# A nanobody against a DtxR-type helix-turn-helix protein

The target is an HTH DtxR-type domain-containing protein from Bacillota, and the chain shown may represent only one domain.

Target sequence: MKLHASGEDYLEAILVLKKKLDMVRSVDVARHMGVSKPSVCVAVNTLKDGGFLTMDEDHLLHLTDVGREVAEKIYERHCFFTEQLIAAGVDPETAEVDACRIEHVISNESFERLKEAAFRNQESEISALSKAIKDKPIE

Starting nanobody (VHH) sequence: DVQLVESGGGVVQPGGSLRLSCVASGYISSNYSMGWYRQAPGKEREKVAHILFTGSIYYADSAKGRFTISRDESKNTVYLQMNSLRPEDTAAYYCRARNRFTNPAYWGQGTLVTVSS

Predicted starting complex, target first:
């Protein structure tokens, strides 16, 4: 089954693997994601055709600038939603699973507005804490 | 398939320490989130500590400040250092692993921790 979500997951996986390994091959992606090598091969070919990654003569995978931009955004969304869900009281494992789903379906506009709203709430909480500290002598 | 094997359990006095290990076989990568759960007799299984895919760490309130989860990817192992143990920490401790992309979850067989005088 082809999911736009799965294509983005592959790009994110390659981004993360590139930080650890000098040379990333399809087998590394398969191990990382827990999927079969044939599934990776299909996904890689689709992403190559779309201009998101390239494969060199040694069969090493490289993100294009566009592919990297997608991968970095998806990774950012994952971290944000995982954190927000945990802060709302969701079990961390459930939060991580749900974040994996949300990160692919949310529009960039909605994500950016949610980040801004979360930042304002954080500032409000920090401001309230700072006032409480000023009103209470440190012993 | 992934198999998880816990070790390091035993009998210890209150205030003592134990270090649990969970060695994974098969294809465990840093993309797996790993955690420790425990189940006391007659109680429901509860989460103790968790390392997310990103490396972020979460502790249950009952474990904060006393337990430390850590991971050694080169040994394919996750640890739970348990300090200042209390009788209520007595339980079977289980290691759990999950690949965030495909959602299979794996459990170890458990290792028993008994805290008593």
């Amino acid at each position: 089954m082809k999911l736009h979500a799965s294509g983005e997951d592959y790009l994110e996986a390659i981004l993360v693997l590139k930080k650890k390994l000098d040379m990333v091959r399809s087998v590394d992606v398969a191990r990382h994601m827990g999927v079969s090598k044939p599934s990776v091969c299909v996904a890689v070919n689709t992403l190559k055709d779309g201009g998101f990654l390239t494969m060199d003569e040694d069969h090493l995978l490289h993100l294009t600038d566009v592919g990297r931009e997608v991968a970095e955004k998806i990774y950012e969304r994952h971290c944000f939603f995982t954190e927000q869900l945990i802060a709302a009281g969701v079990d961390p494992e459930t939060a991580e699973v749900d974040a994996c789903r949300i990160e692919h379906v949310i529009s960039n506009e909605s994500f950016e507005r949610l980040k801004e709203a979360a930042f304002r709430n954080q500032e409000s909480e920090i401001s309230a804490l700072s006032k409480a500290i000023k009103d209470k002598p440190i012993e | 398939d992934v198999q998880l094997v816990e070790s390091g359990g035993g009998v210890v006095q209150p205030g003592g320490s134990l270090r649990l290990s969970c060695v994974a076989s098969g294809y465990i990568s840093s993309n797996y989130s790993m955690g420790w759960y425990r189940q006391a007799p007659g109680k429901e299984r509860e989460k103790v500590a968790h390392i997310l895919f990103t490396g972020s760490i979460y502790y249950a309130d009952s474990a904060k400040g006393r337990f430390t989860i850590s991971r050694d990817e080169s040994k394919n192992t996750v640890y739970l250092q348990m300090n200042s143990l209390r009788p209520e920490d007595t339980a079977a401790y289980y290691c759990r692993a999950r690949n965030r992309f495909t959602n299979p979850a794996y459990w170890g067989q458990g290792t028993l921790v008994t805290v008593s005088s």

The site is mostly helical. It combines acidic target residues, including D9, E12, D91, E93 and E96, with nonpolar or ring-bearing ones such as V16, H32, M33, Y75, H78 and V97. Numbering is sequential along each chain and follows no antibody scheme.

All structures and outcomes here come from computation, and none is measured. Each mutant is compared with the working design, the best design up to that point.

## CDR3 and the acidic surface

The first mutant carries R96E. Binder R96, at the base of CDR3, lies against target E93 and forms a salt bridge with it. Built from the starting design, this mutant is predicted to be much the weaker binder. It cannot be placed on the target with confidence, probably because the replacement turns an attraction to target E93 into a repulsion. The binder keeps R96.

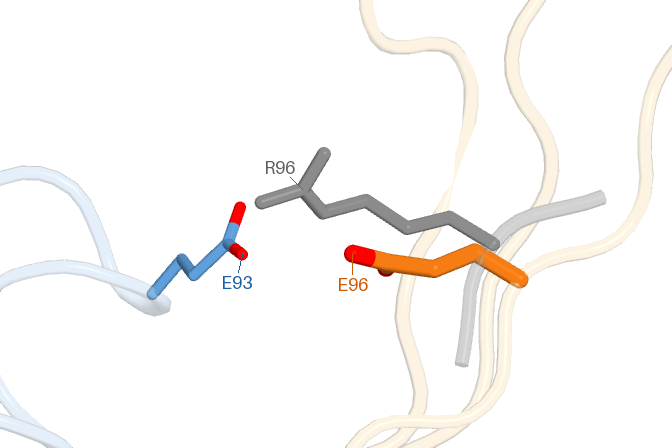
R96E beside target E93, with the old side chain in gray, the new one in orange and the target in blue. In every panel, a dashed line is a polar contact in that particular model; the text follows the consensus of the predictions, so the two can differ.

R98F+F101R exchanges the side chains of two CDR3 positions. Binder R98 touches target V97 and pairs with target E93, while binder F101 rests on target D9 and M33. The exchange helps predicted binding and becomes the working design. F98 still lies against target E93 and V97, and R101 forms salt bridges with target D9 and E12. The positive charge may be better placed at binder position 101, although this mutant cannot separate the two replacements.

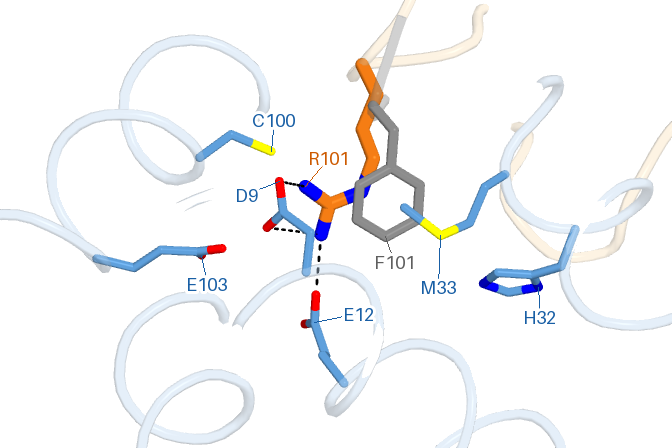
F101R with target D9, E12, H32, M33, C100 and E103.

## CDR2 and the surface around target H78

F53W enlarges a CDR2 ring that sits against target Y75 and H78. When it is introduced, modelled binding improves, and W53 is carried forward. The tryptophan retains those neighbors, extends to target E12 and V16, and hydrogen bonds with target H78 and E96. A broad indole with a hydrogen-bond donor plausibly suits this partly polar surface, enough to offset losses such as the salt bridge between binder K47 and target D91.

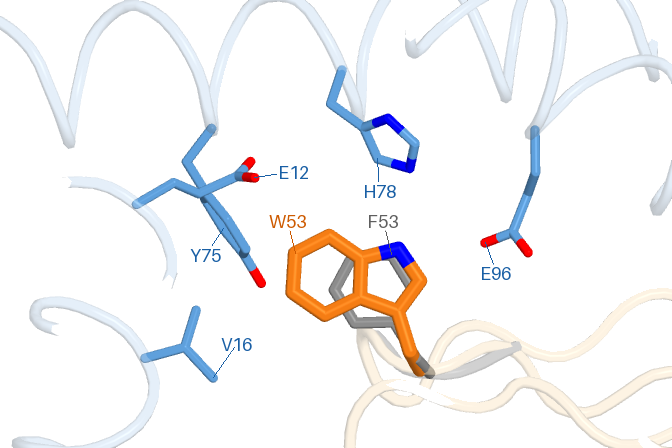
F53W with target E12, V16, Y75, H78 and E96.

## CDR1 beside target R31 and H32

Y27F removes the hydroxyl from a CDR1 tyrosine that leans on target R31. The mutant is predicted to be neither stronger nor weaker than the working design, so Y27 stays. F27 only grazes target R31 and G34, and contacts around target H32 rearrange. Close contact at this position appears to contribute little.

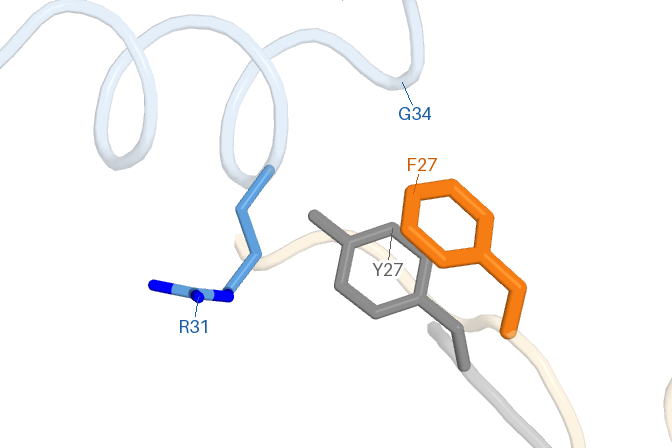
Y27F with target R31 and G34, the old binder superimposed on the new pose.

N31S shortens a CDR1 residue that touches target H32 and hydrogen bonds to its backbone. The replacement helps computed binding and enters the working design. S31 makes the same contacts, and binder R101 now reaches target M33. The smaller side chain may let the loops settle more easily, though the contacts explain little of the gain.

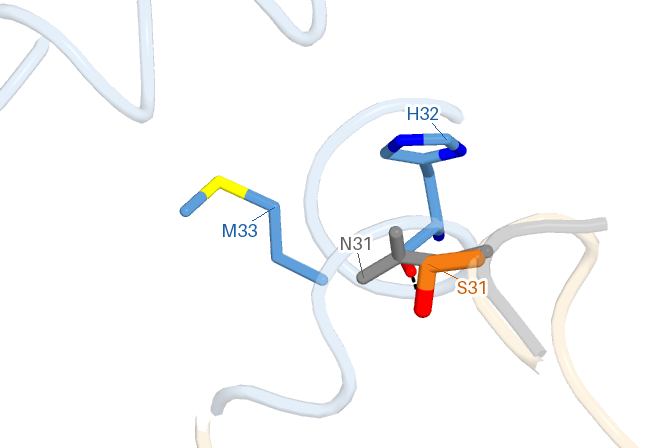
N31S with target H32 and M33.

## The middle and end of CDR3

N99H replaces a CDR3 asparagine that has no lasting contact with the target in the working design. Its introduction leaves predicted binding essentially unchanged, and it is set aside. H99 hydrogen bonds to the backbone of target H32 and touches target M33, but binder R100 loses its salt bridge with target E12. The gains and losses may cancel.

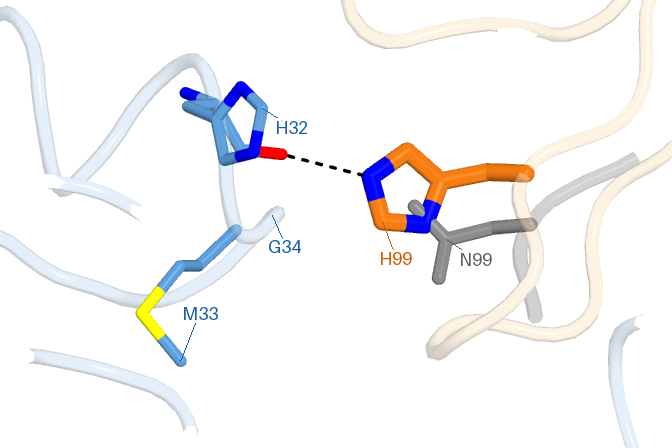
N99H with target H32, M33 and G34.

N99H+N103G combines that histidine with a glycine further along CDR3. Neither original asparagine touches the target consistently. The modelled mutant binds about as well as the working design and is not adopted. H99 again bonds to the backbone of target H32, while G103 finds no regular partner. Any flexibility the glycine adds brings no evident benefit.

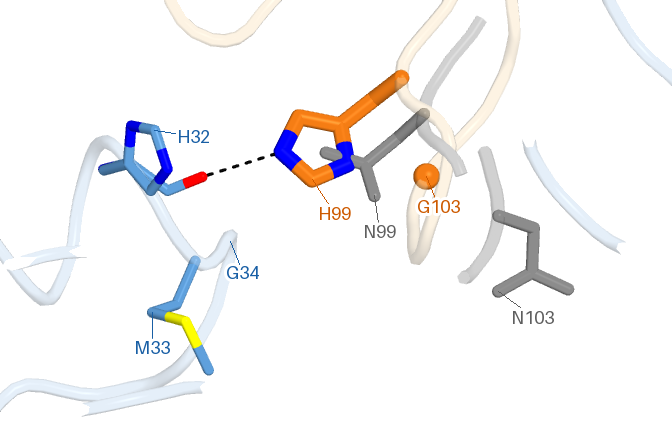
N99H+N103G with target H32, M33 and G34.

P104A replaces a CDR3 proline that also lacks a steady partner on the target. It neither helps nor hurts predicted binding, and the working design is unchanged. A104 likewise makes no persistent contact. In the binder framework, K47 gains contacts with target D91 and P92 while Y37 loses its hydrogen bond to target D91, suggesting a small shift with no net advantage.

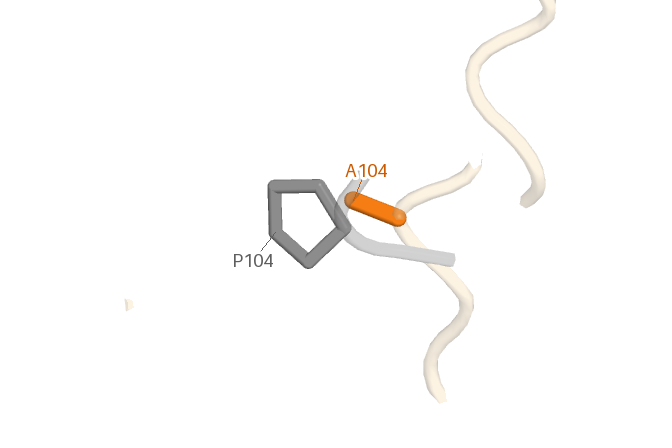
P104A, with no target residue close enough to be drawn.

## The loops facing target H32, H78 and E96

W53L+A105H alters both CDR2 and CDR3. Binder W53 now lies against target E12, V16, H32, Y75 and H78, with hydrogen bonds to target H78 and E96, whereas binder A105 only brushes target E93. With both replacements, computed binding is greatly weakened, and the mutant is dropped. L53 retains just a glancing contact with target E96, and H105 has no stable partner. Loss of the indole is the likelier cause, but a cost from H105 cannot be excluded.

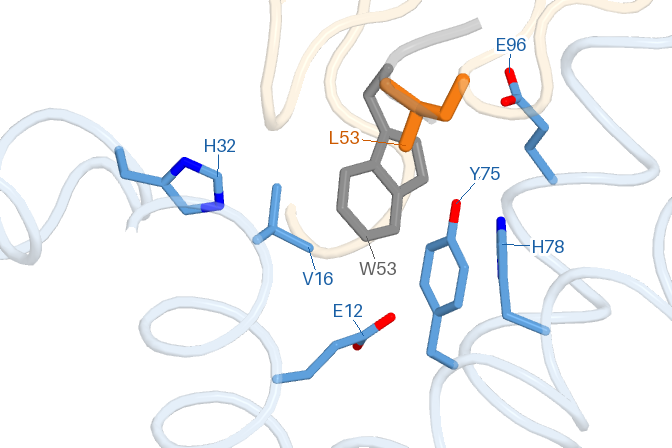
W53L with target E12, V16, H32, Y75, H78 and E96.

S31N+F98R restores two starting residues. Binder S31 touches target H32 and bonds to its backbone, and binder F98 covers target P92 and E93. The mutant is predicted to be by far the weaker binder, so S31 and F98 remain. N31 touches target H32 without the backbone hydrogen bond, while R98 forms a salt bridge with target E93 but leaves target P92. Poorer fit at either position could be responsible, and the added charge pair does not compensate.

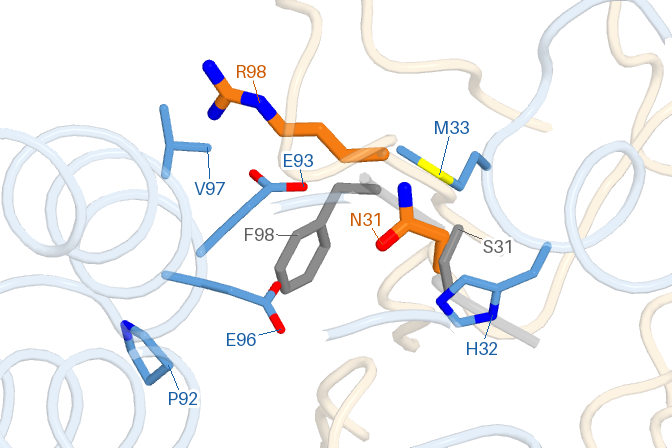
S31N+F98R with target H32, M33, P92, E93, E96 and V97.

S33R puts a long, positive side chain in place of a CDR1 serine that hydrogen bonds to target E96. It severely hurts predicted binding and is discarded. No reliable bound arrangement emerges. Although arginine complements glutamate in charge, it probably cannot fit into the space that serine occupies.

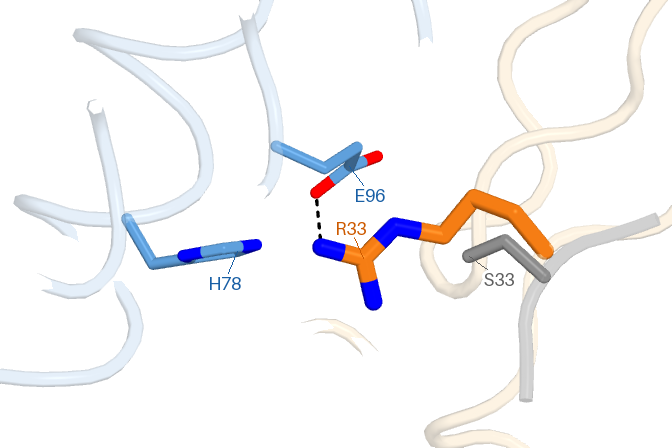
S33R with target H78 and E96.

W53Y substitutes a smaller polar aromatic for the CDR2 tryptophan, which spans target E12, V16, H32, Y75 and H78 and bonds to target H78 and E96. When it is introduced, modelled binding falls sharply, so W53 is retained. Y53 hydrogen bonds to target E12 and H78 but rests only against H78. Together with the phenylalanine and leucine results, this suggests that the breadth of the indole matters and that hydrogen bonds alone cannot replace it.

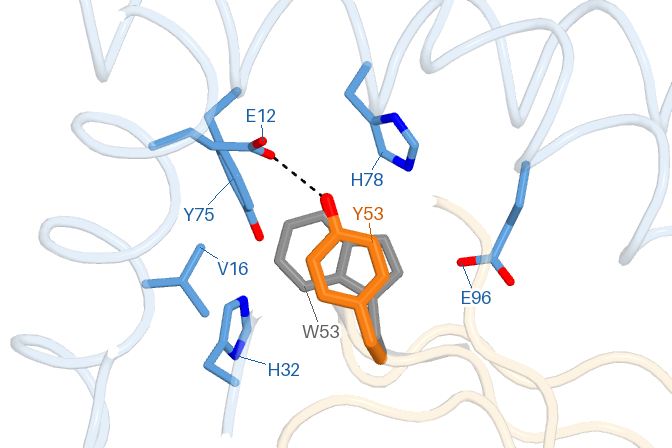
W53Y with target E12, V16, H32, Y75, H78 and E96.

## CDR3 and CDR1 around target H32

N99H+P104A joins two CDR3 replacements already examined separately, at positions where neither old residue holds a steady target contact. This mutant is predicted to be the stronger binder and becomes the working design. H99 bonds to the backbone of target H32, while A104 still has no regular partner. Binder K47 engages target D91 and P92, and binder R96 settles against target E93. Each of these contacts also appears in one of the single mutants, so they do not explain why the pair helps when neither does alone.

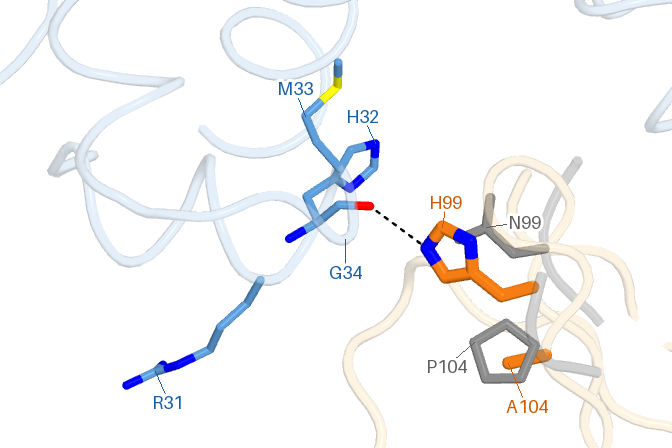
N99H+P104A with target R31, H32, M33 and G34.

S31Q lengthens the CDR1 serine that rests against target H32. The replacement greatly hurts computed binding, and S31 stays. Q31 touches and hydrogen bonds to target H32, but binder W53 loses contact with target E12 and H32, and binder R100 loses its own hydrogen bond to that histidine. The longer side chain may crowd its neighbors, consistent with the earlier preference for serine over asparagine.

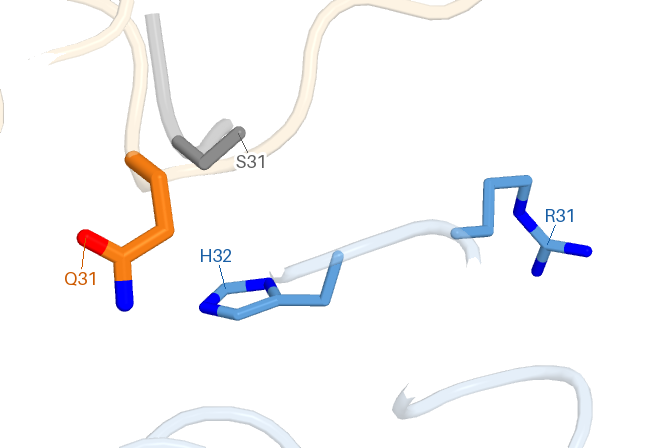
S31Q with target R31 and H32.

## CDR3 against target E93 and V97

F98R, this time alone, returns arginine to the CDR3 position whose ring now lies on target E93 and V97. Predicted binding is weakened, and F98 is kept. R98 touches target E93 and forms a salt bridge with target E96 but no longer reaches target V97, and binder W53 covers less of the target. A nonpolar ring seems to fit here better than a flexible, charged chain, despite the nearby acids.

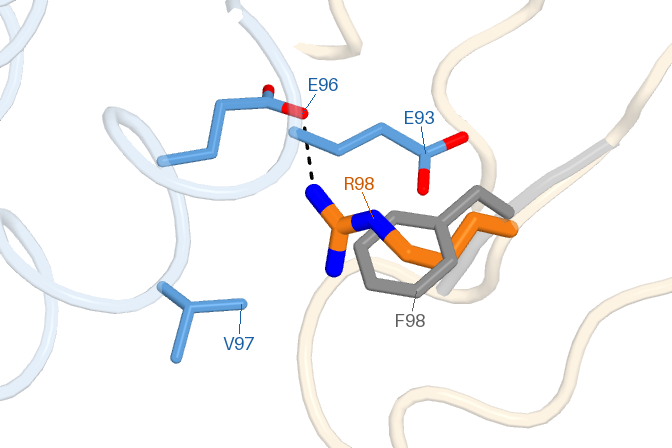
F98R with target E93, E96 and V97.

F98G removes the same binder side chain from its place against target E93 and V97. The mutant is predicted to bind far more weakly than the working design and is not kept. Its position on the target is too uncertain to assign contacts. Glycine probably leaves a gap and may also loosen CDR3, which would explain why it fares worse than arginine.

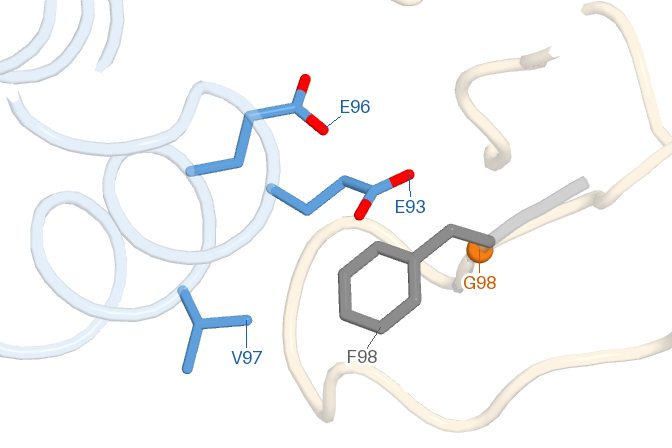
F98G with target E93, E96 and V97.

## The interface as a whole

The best design is the one reached with N99H+P104A. Relative to the start it carries N31S+F53W+R98F+N99H+F101R+P104A. It is predicted to bind far better than the starting nanobody, and its interface is modelled with confidence.

Final sequence: DVQLVESGGGVVQPGGSLRLSCVASGYISSSYSMGWYRQAPGKEREKVAHILWTGSIYYADSAKGRFTISRDESKNTVYLQMNSLRPEDTAAYYCRAFHRRTNAAYWGQGTLVTVSS

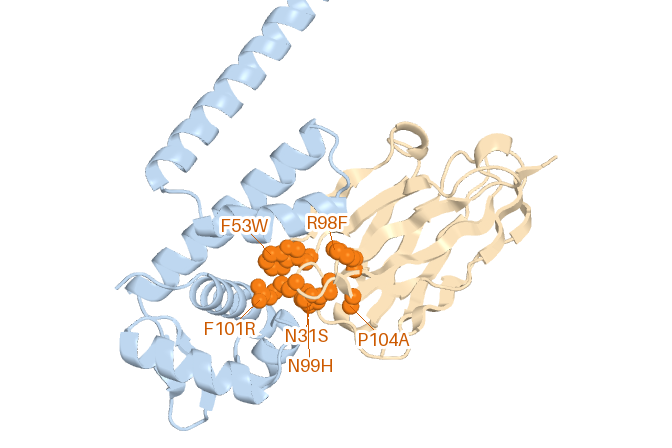
The final complex, with the target in pale blue, the binder in pale orange and the side chains that differ from the start as orange spheres.

The predictions favor a binder built around two aromatic residues: tryptophan at position 53, spread across target E12, V16, H32, Y75 and H78, and phenylalanine at 98, against target E93 and V97. They favor arginine at binder position 96, opposite target E93. Arginine at 101, opposite target D9, also appears suitable, although its effect is never isolated. Serine is preferred at binder positions 31 and 33, beside target H32 and E96 respectively, and binder H99 and A104 help only in combination.

The replacements to avoid, by these predictions, are a negative charge at binder position 96, a smaller side chain at 53, loss of the ring at 98, and long side chains at 31 or 33. The site is acidic, but an added salt bridge or hydrogen bond does not appear to repay the loss of close aromatic packing.